Mutational analysis of a minibinder against a YCII-related domain-containing protein

The target was a bacterial YCII-related domain-containing protein.

Target sequence: MRFMIQVRATATSERGDPPGPEYAELFEQMGAFHEEMARAGVLLDGAGLRPSRDGWRQRYHADGRMERIDGPFAEAKELIAGYTLIQVRSVEEAQAWASRFPKPFVGIDCEIEVRRLYEEADFGPGGDMEIQRA

Starting binder sequence: MSRSEKIRRIFQILIFIRILLDYLAYFYYMSKRSGGSDESFRRVERYVRRKRERYYSYLYRLLR

Computed backbone of the complex, before any changes:
Amino acid sequence: MRFMIQVRATATSERGDPPGPEYAELFEQMGAFHEEMARAGVLLDGAGLRPSRDGWRQRYHADGRMERIDGPFAEAKELIAGYTLIQVRSVEEAQAWASRFPKPFVGIDCEIEVRRLYEEADFGPGGDMEIQRA
Amino acid sequence: MSRSEKIRRIFQILIFIRILLDYLAYFYYMSKRSGGSDESFRRVERYVRRKRERYYSYLYRLLR
Repeated sequence: MRFMIQVRATATSERGDPPGPEYAELFEQMGAFHEEMARAGVLLDGAGLRPSRDGWRQRYHADGRMERIDGPFAEAKELIAGYTLIQVRSVEEAQAWASRFPKPFVGIDCEIEVRRLYEEADFGPGGDMEIQRA
Repeated sequence: MSRSEKIRRIFQILIFIRILLDYLAYFYYMSKRSGGSDESFRRVERYVRRKRERYYSYLYRLLR
């Protein structure tokens, strides 16, 4: 099973404020956590994302018209500031890792969202979305 | 260790080190924009350097 841990954007991350000295400890806590995941064999990927002012949306209209909409985007709660991709053996294992994810911002309210990826095995024999074969 | 296990281990280590280097580069850039280096950046730099050295030695042994 693979899960994506998504760090919710905040007004702070969208402004792109320089990290204060208190973020050095957070960086080390994040490094230690990612190291533990790597040693356990669960770490697949991770990155921080730049503020939405450095991004854009490609909008597809039902009539076939397409347009590009440059950032910034106003609703930080609809954006992510970073992600970590993990591979685990169960939902319980994913929950255990997620519960130990360091608080990703210092001194402000913040959130992570954990989502499961589709995989071929989900649809095969013994998967929770098994498709009956002809 | 099988070849496929060795290869998987190598990728996980490289991903971890890349994550650290990205964060170090970000931390350095933002420190420079706020008016210079400080002990927080030096602390993070030492941490990343020690991890890179440790895991680079381990990768070298795996590739033998």

All structures and effects described here were computed rather than measured, with each outcome decided by a predicted interface score and no assay performed.

(1) The first mutant combined Ile7Leu, in the binder's first helix, with Ser34Gln, in the loop that follows it. Ile7 had no steady contact with the target, while Ser34 lay against target Pro18. The mutant was superior by the score and became the parent sequence. Leu7 likewise made no steady contact, Gln34 stayed on Pro18, and binder Ser40 lost its packing on target Pro21. These contacts do not explain the gain, and neither mutation can be credited alone.

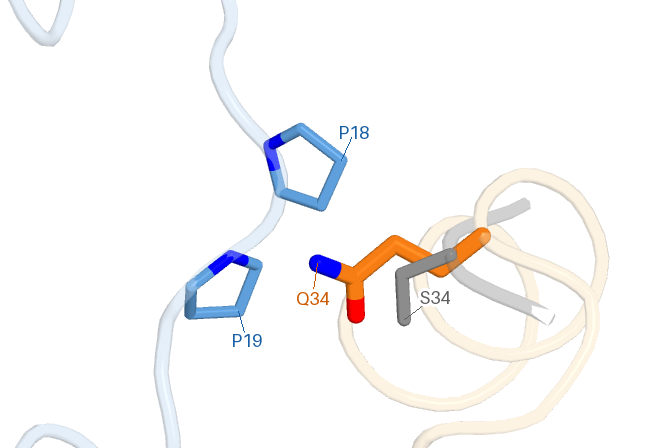
Ser34Gln beside target Pro18 and Pro19, with the old side chain in gray, the new one in orange and target residues in blue. Dashes in these pictures mark polar contacts in a single prediction; some don't hold up in repeat predictions, and the text doesn't count them.

(2) Tyr23His altered a first-helix residue that rested on target Phe27. By the score, the mutant was indistinguishable from the parent sequence, which was kept. His23 also rested on Phe27, suggesting that a smaller aromatic ring can serve here.

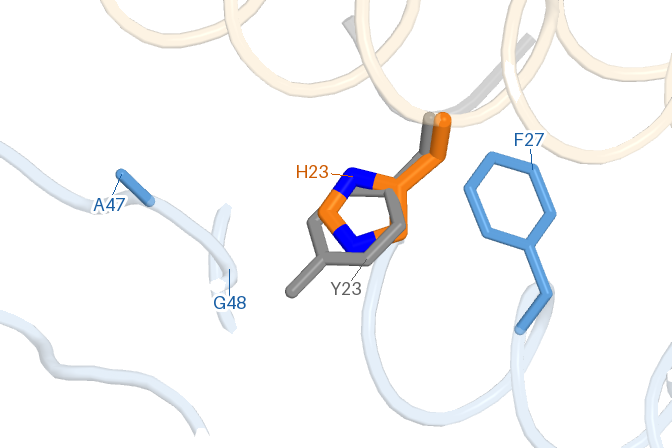
Tyr23His with target Phe27, Ala47 and Gly48.

(3) Arg43Lys exchanged one basic residue for another in the second helix, where the arginine lay along target Glu25 and Glu28 and formed a salt bridge with the latter. The mutant was far inferior by the score and was discarded. Lys43 kept the salt bridge but lost Glu25, and binder Tyr47 lost its contact with Glu28. Charge alone was apparently insufficient, perhaps because the broad guanidinium group spans both glutamates better than an amine can.

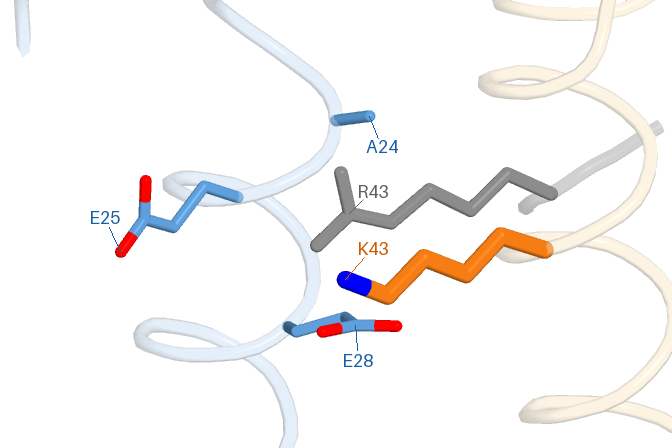
Arg43Lys with target Ala24, Glu25 and Glu28.

(4) Ile15Lys replaced a first-helix residue that contacted Leu43, Leu44 and Asp45, where a target loop runs into a strand. The score placed this mutant far below the parent sequence, which remained in use. Lys15 touched only Leu44, forming no salt bridge with Asp45, and binder Leu20 came away from target Phe27. A long, charged side chain probably fits poorly so close to the strand.

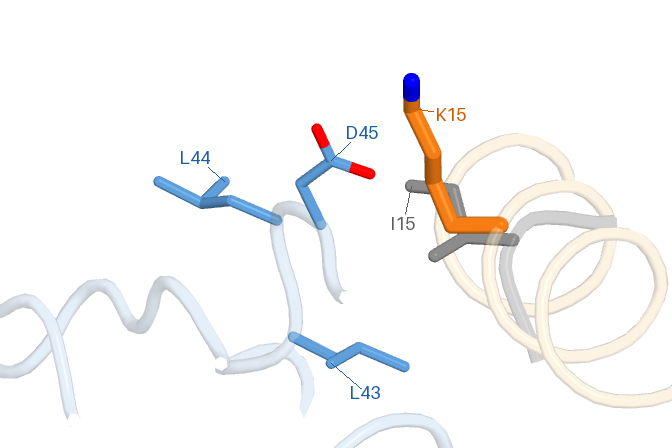
Ile15Lys with target Leu43, Leu44 and Asp45.

(5) Phe16Lys and Ile19Val were introduced together in the first helix. Phe16 had covered Gly31, His34 and Glu35 on a target helix, and Ile19 had met target Leu43 and Gly46. Far inferior by the score, the pair was not retained. The binder could not be placed with confidence, so no new contacts could be assigned. Both mutations reduced nonpolar surface at the interface, a plausible cause, although their shares cannot be separated from this mutant.

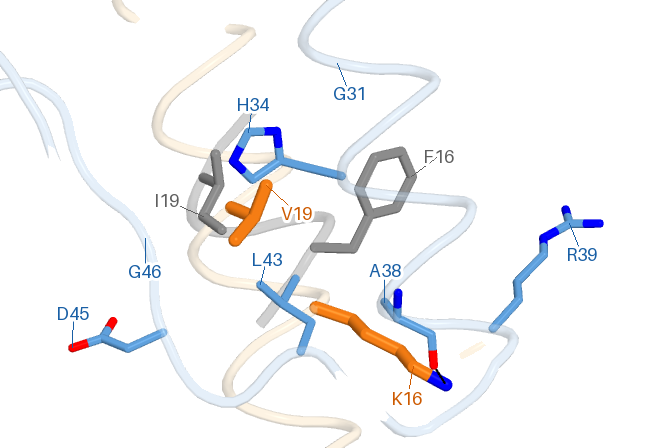
Phe16Lys and Ile19Val with target Gly31, His34, Leu43 and Gly46 among the surrounding residues.

(6) Gln12Arg changed a first-helix residue that lay against target Ala38, Gly41 and Leu43 and hydrogen-bonded to the Leu43 backbone. The score was essentially unchanged, and the parent sequence stood. Arg12 preserved these contacts and added a hydrogen bond to the backbone of Gly41. Either long hydrogen-bond donor therefore seemed to suit this loop, with no evident benefit from the extra bond.

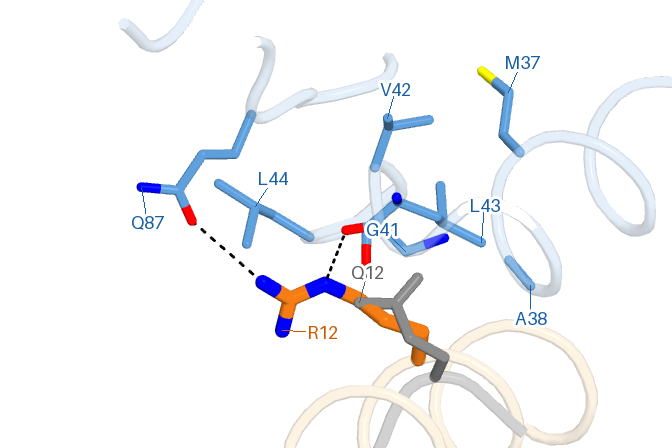
Gln12Arg with target Ala38, Gly41, Leu43 and their neighbours.

(7) Two second-helix mutations, Ser40Glu and Lys51Leu, were combined. Ser40 only grazed target Pro21 and Ala24, whereas Lys51 lay against target Glu35 and formed a salt bridge with it. This mutant proved far inferior by the score and was set aside. No reliable binding arrangement was predicted. Leucine cannot form the salt bridge, and glutamate brings bulk and negative charge toward an acidic target helix, so either mutation could have been responsible.

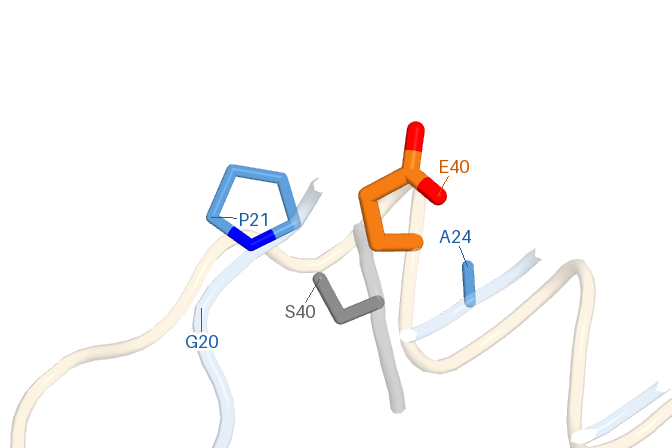
Ser40Glu with target Gly20, Pro21 and Ala24.

(8) Arg54Met affected a second-helix position with no persistent target contact. Mutant and parent sequence were comparable by the score, and Arg54 was kept. Met54 merely brushed target Glu35, consistent with a peripheral position that contributes little.

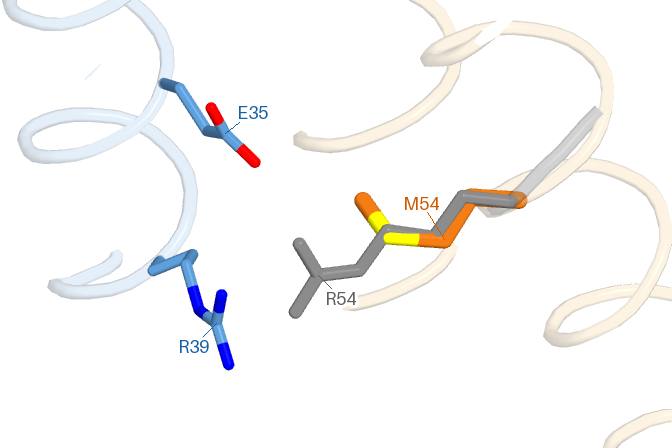
Arg54Met with target Glu35 and Arg39.

(9) Arg18Thr replaced the first-helix residue that formed a salt bridge with target Asp45 and a hydrogen bond to the backbone of Gly46. The result was far inferior by the score, leaving the parent sequence in place. The model gave no dependable placement of the binder. Threonine is short and uncharged, and presumably could supply neither link to the strand.

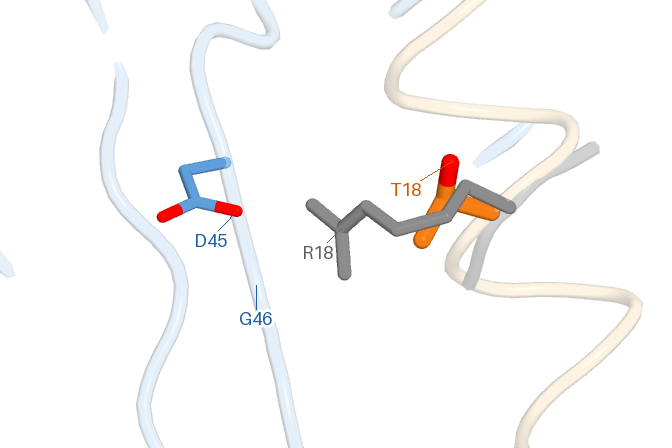
Arg18Thr with target Asp45 and Gly46.

(10) Gln12Leu returned to the binder glutamine that touched target Ala38, Gly41 and Leu43 and bonded to the Leu43 backbone. By the score the mutant was far inferior, and it was not carried forward. Its position on the target was uncertain. Unlike glutamine and arginine, leucine has no side-chain donor, which suggests that hydrogen bonding to this loop helped to seat the first helix.

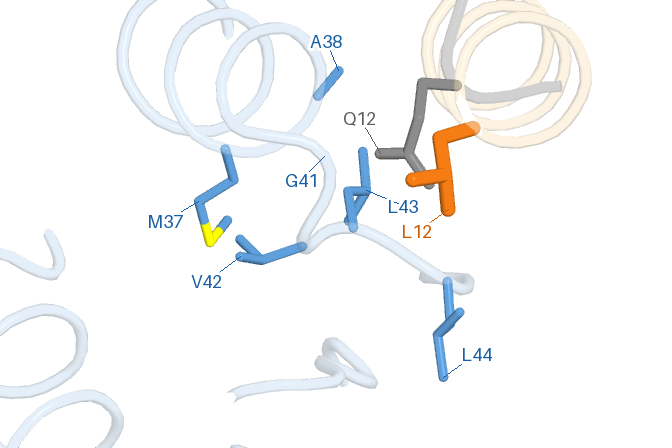
Gln12Leu with target Ala38, Gly41, Leu43 and adjacent residues.

(11) Phe16Tyr added a hydroxyl to the binder ring that covered target Gly31, His34 and Glu35. The mutant was inferior by the score, so phenylalanine was retained. Tyr16 kept His34 and Glu35 but lost Gly31, while binder Tyr47 gained a hydrogen bond to the backbone of target Glu28. The hydroxyl may have prevented the ring from settling on the flat patch that the glycine leaves on the helix.

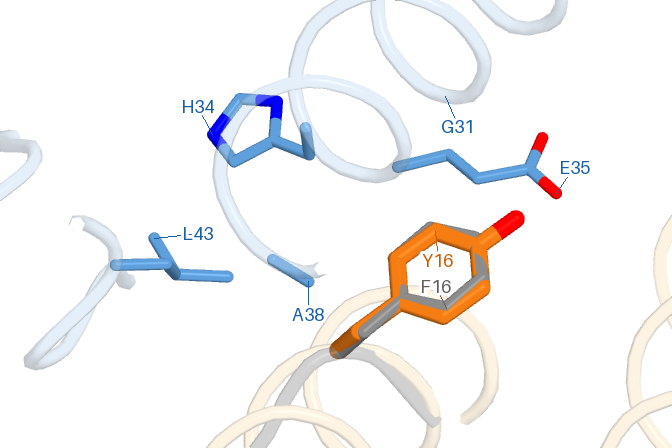
Phe16Tyr with target Gly31, His34, Glu35, Ala38 and Leu43.

(12) Ile15Phe put an aromatic ring in place of the binder isoleucine that met target Leu43, Leu44 and Asp45. The score judged it far inferior, and the parent sequence was unchanged. No trustworthy model of the complex emerged. Taken with Ile15Lys, this suggested that the site has little room for a larger side chain, whether charged or hydrophobic.

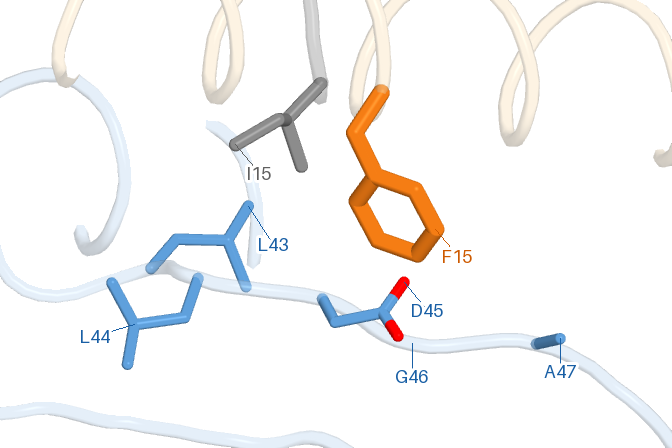
Ile15Phe with the target segment from Leu43 to Ala47.

(13) Ile19Val was next tested alone, removing one carbon from the binder residue that touched target Leu43 and Gly46. This mutant was far inferior by the score and was dropped. Val19 contacted Asp45 and Gly46 but no longer Leu43. Binder Phe16 gained target Ala38, while binder Gln12 lost Ala38 and Leu43, including its backbone hydrogen bond. The shorter side chain apparently let the helix shift, and this mutation alone could have accounted for the large loss in mutant 5.

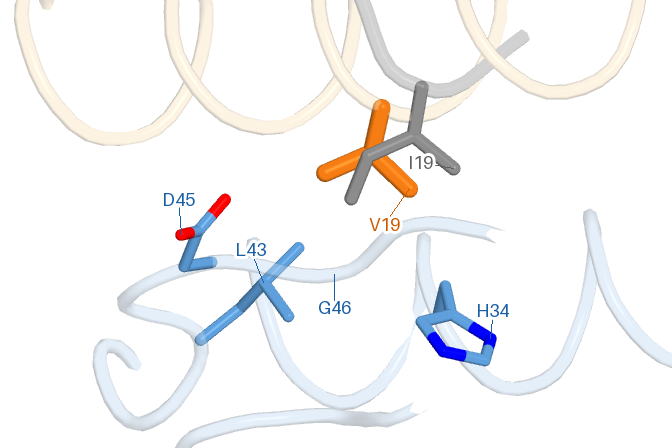
Ile19Val with target His34, Leu43, Asp45 and Gly46.

(14) Val48Leu enlarged a second-helix residue that sat against target Phe27. Relative to the parent sequence, which was kept, it was far inferior by the score. Leu48 had no steady target contact, and binder Gln12, Phe16 and Leu20 lost target Ala38, Gly31 and Phe27, respectively. New contacts arose from binder Phe16 to target Ala38 and from binder Phe41 to target Pro19 and Gly20. Such scattered changes suggest that leucine did not fit and displaced both helices.

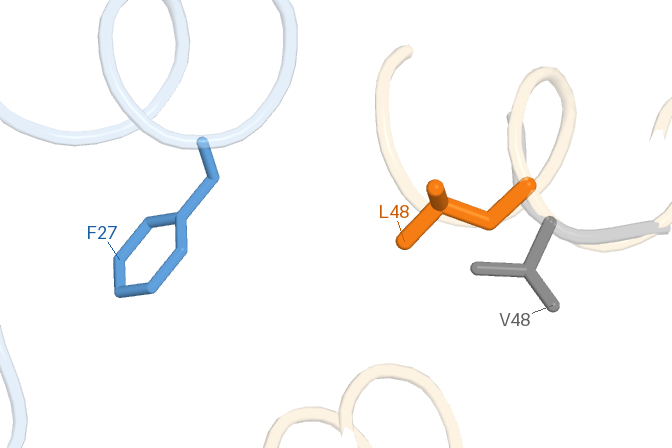
Val48Leu with target Phe27.

(15) Ile15Thr was a further mutation of the binder residue lying on target Leu43, Leu44 and Asp45. It was superior by the score, and the mutant became the new parent sequence. Thr15 contacted only Leu43, so additional packing cannot explain the gain. Threonine keeps the β-branched shape of isoleucine in a smaller, more polar form, which may suit a cramped site near Asp45 where lysine and phenylalanine fared poorly.

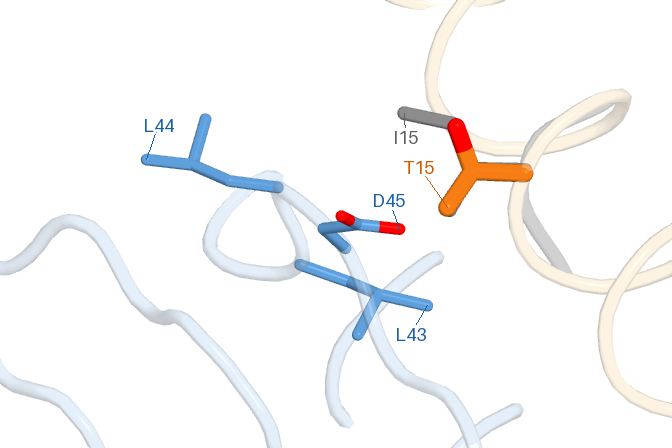
Ile15Thr with target Leu43, Leu44 and Asp45.

(16) Gln34Asn, in the binder loop, was paired with Val48Glu, in the second helix. The original residues touched target Pro18 and Phe27, respectively. The combination was far inferior by the score and was not adopted. The prediction did not settle on a credible complex. Placing a carboxylate against Phe27, where even leucine was poorly tolerated, is a likely cause, although an effect of Asn34 cannot be excluded.

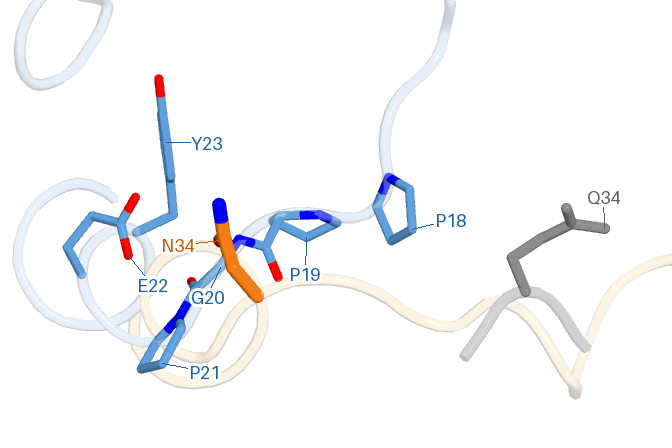
Gln34Asn, laid onto the pose of the parent sequence, with target Pro18 through Tyr23.

(17) Val44Leu lengthened a second-helix residue lodged against target Ala24 and Phe27. The score showed the mutant to be inferior, and valine stayed. Leu44 kept Phe27 but lost Ala24, and the neighbouring binder Arg43 lost target Glu25. The larger side chain probably held this part of the binder slightly away from the target helix.

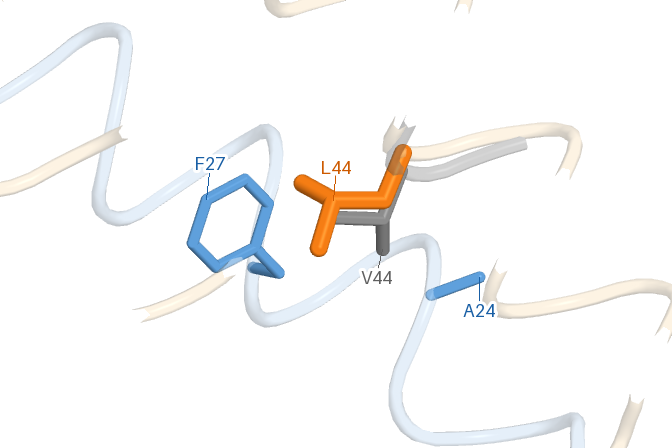
Val44Leu with target Ala24 and Phe27.

(18) Gln12Leu and Phe16Tyr were combined in the parent sequence carrying Thr15. Gln12 had touched target Ala38, Gly41 and Leu43, bonding to the Leu43 backbone, and Phe16 had covered target Gly31, His34 and Glu35. The double mutant was inferior by the score and was not kept. Leu12 lost the hydrogen bond and Ala38, while Tyr16 exchanged Gly31 for Ala38. Binder Arg8 gained a hydrogen bond to the target Gly41 backbone, and binder Ile19 reached target His34. These contacts may have made the loss milder than with Gln12Leu alone, but the parent sequences also differed.

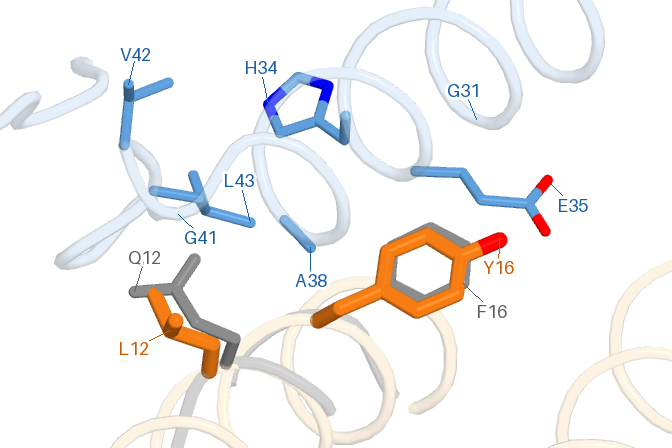
Gln12Leu and Phe16Tyr with target Gly31, His34, Glu35, Ala38, Gly41, Val42 and Leu43.

(19) Ser40Ala removed the hydroxyl from a second-helix residue that lightly touched target Gly20, Pro21 and Ala24. Superior by the score, this mutant replaced the parent sequence. Ala40 made the same faint contacts, and Ser37 in the binder loop now packed against Pro21. Alanine favors helices and suits a nonpolar neighbourhood, so it may have steadied the start of the helix and let the loop approach the target.

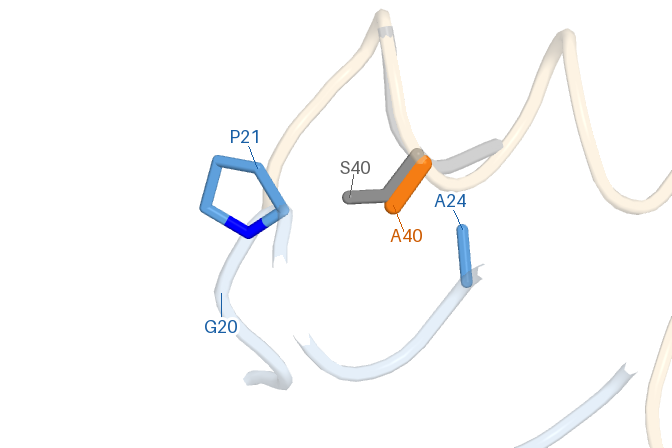
Ser40Ala with target Gly20, Pro21 and Ala24.

Mutant 19 was the best design overall, carrying Ile7Leu, Ile15Thr, Ser34Gln and Ser40Ala. It was far superior to the starting binder by the score, and its interface was predicted with confidence.

Final binder sequence: MSRSEKLRRIFQILTFIRILLDYLAYFYYMSKRQGGSDEAFRRVERYVRRKRERYYSYLYRLLR

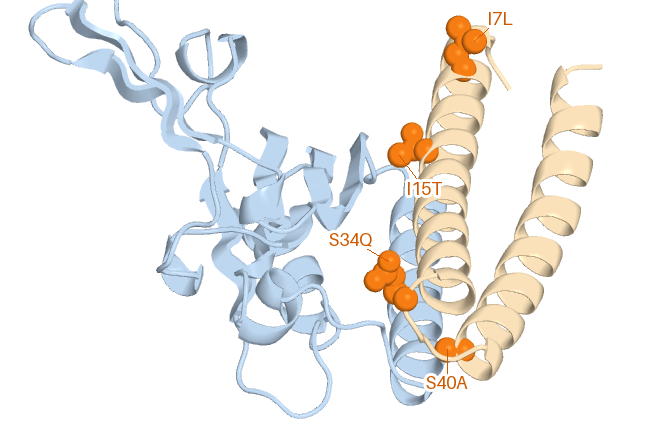
The final complex, with the target in pale blue, the binder in pale orange and side chains that differ from the start as orange spheres.

Along the target segment from Gly41 to Gly46, the predictions favored a long hydrogen-bond donor at binder position 12 (glutamine or arginine), a small β-branched residue at 15 (threonine over isoleucine), arginine at 18 to engage Asp45 and Gly46, and isoleucine at 19 to reach Leu43. Binder Phe16 was preferred to tyrosine over target Gly31 and His34.

Target Phe27 formed a hydrophobic centre, surrounded by binder Leu20, Tyr23, Phe27, Val44, Tyr47 and Val48. Here the predictions favored valine at 44 and 48 and accepted histidine at 23. The acidic residues of the same target helix were met by binder Arg43, at Glu25 and Glu28, and by Lys51 and Tyr55, at Glu35, although neither of the last two was tested alone. Binder Tyr26, Phe27, Met30 and Ser37 covered the proline-rich target stretch from Pro18 to Pro21, beside which alanine was favored at binder position 40.

The predictions disfavored larger side chains at binder positions 15, 44 and 48, shorter ones at 18 and 19, and leucine at 12. Even conservative mutations, such as Arg43Lys and Ile19Val, were predicted to be costly, suggesting that this target requires a close match in shape as well as in charge and polarity.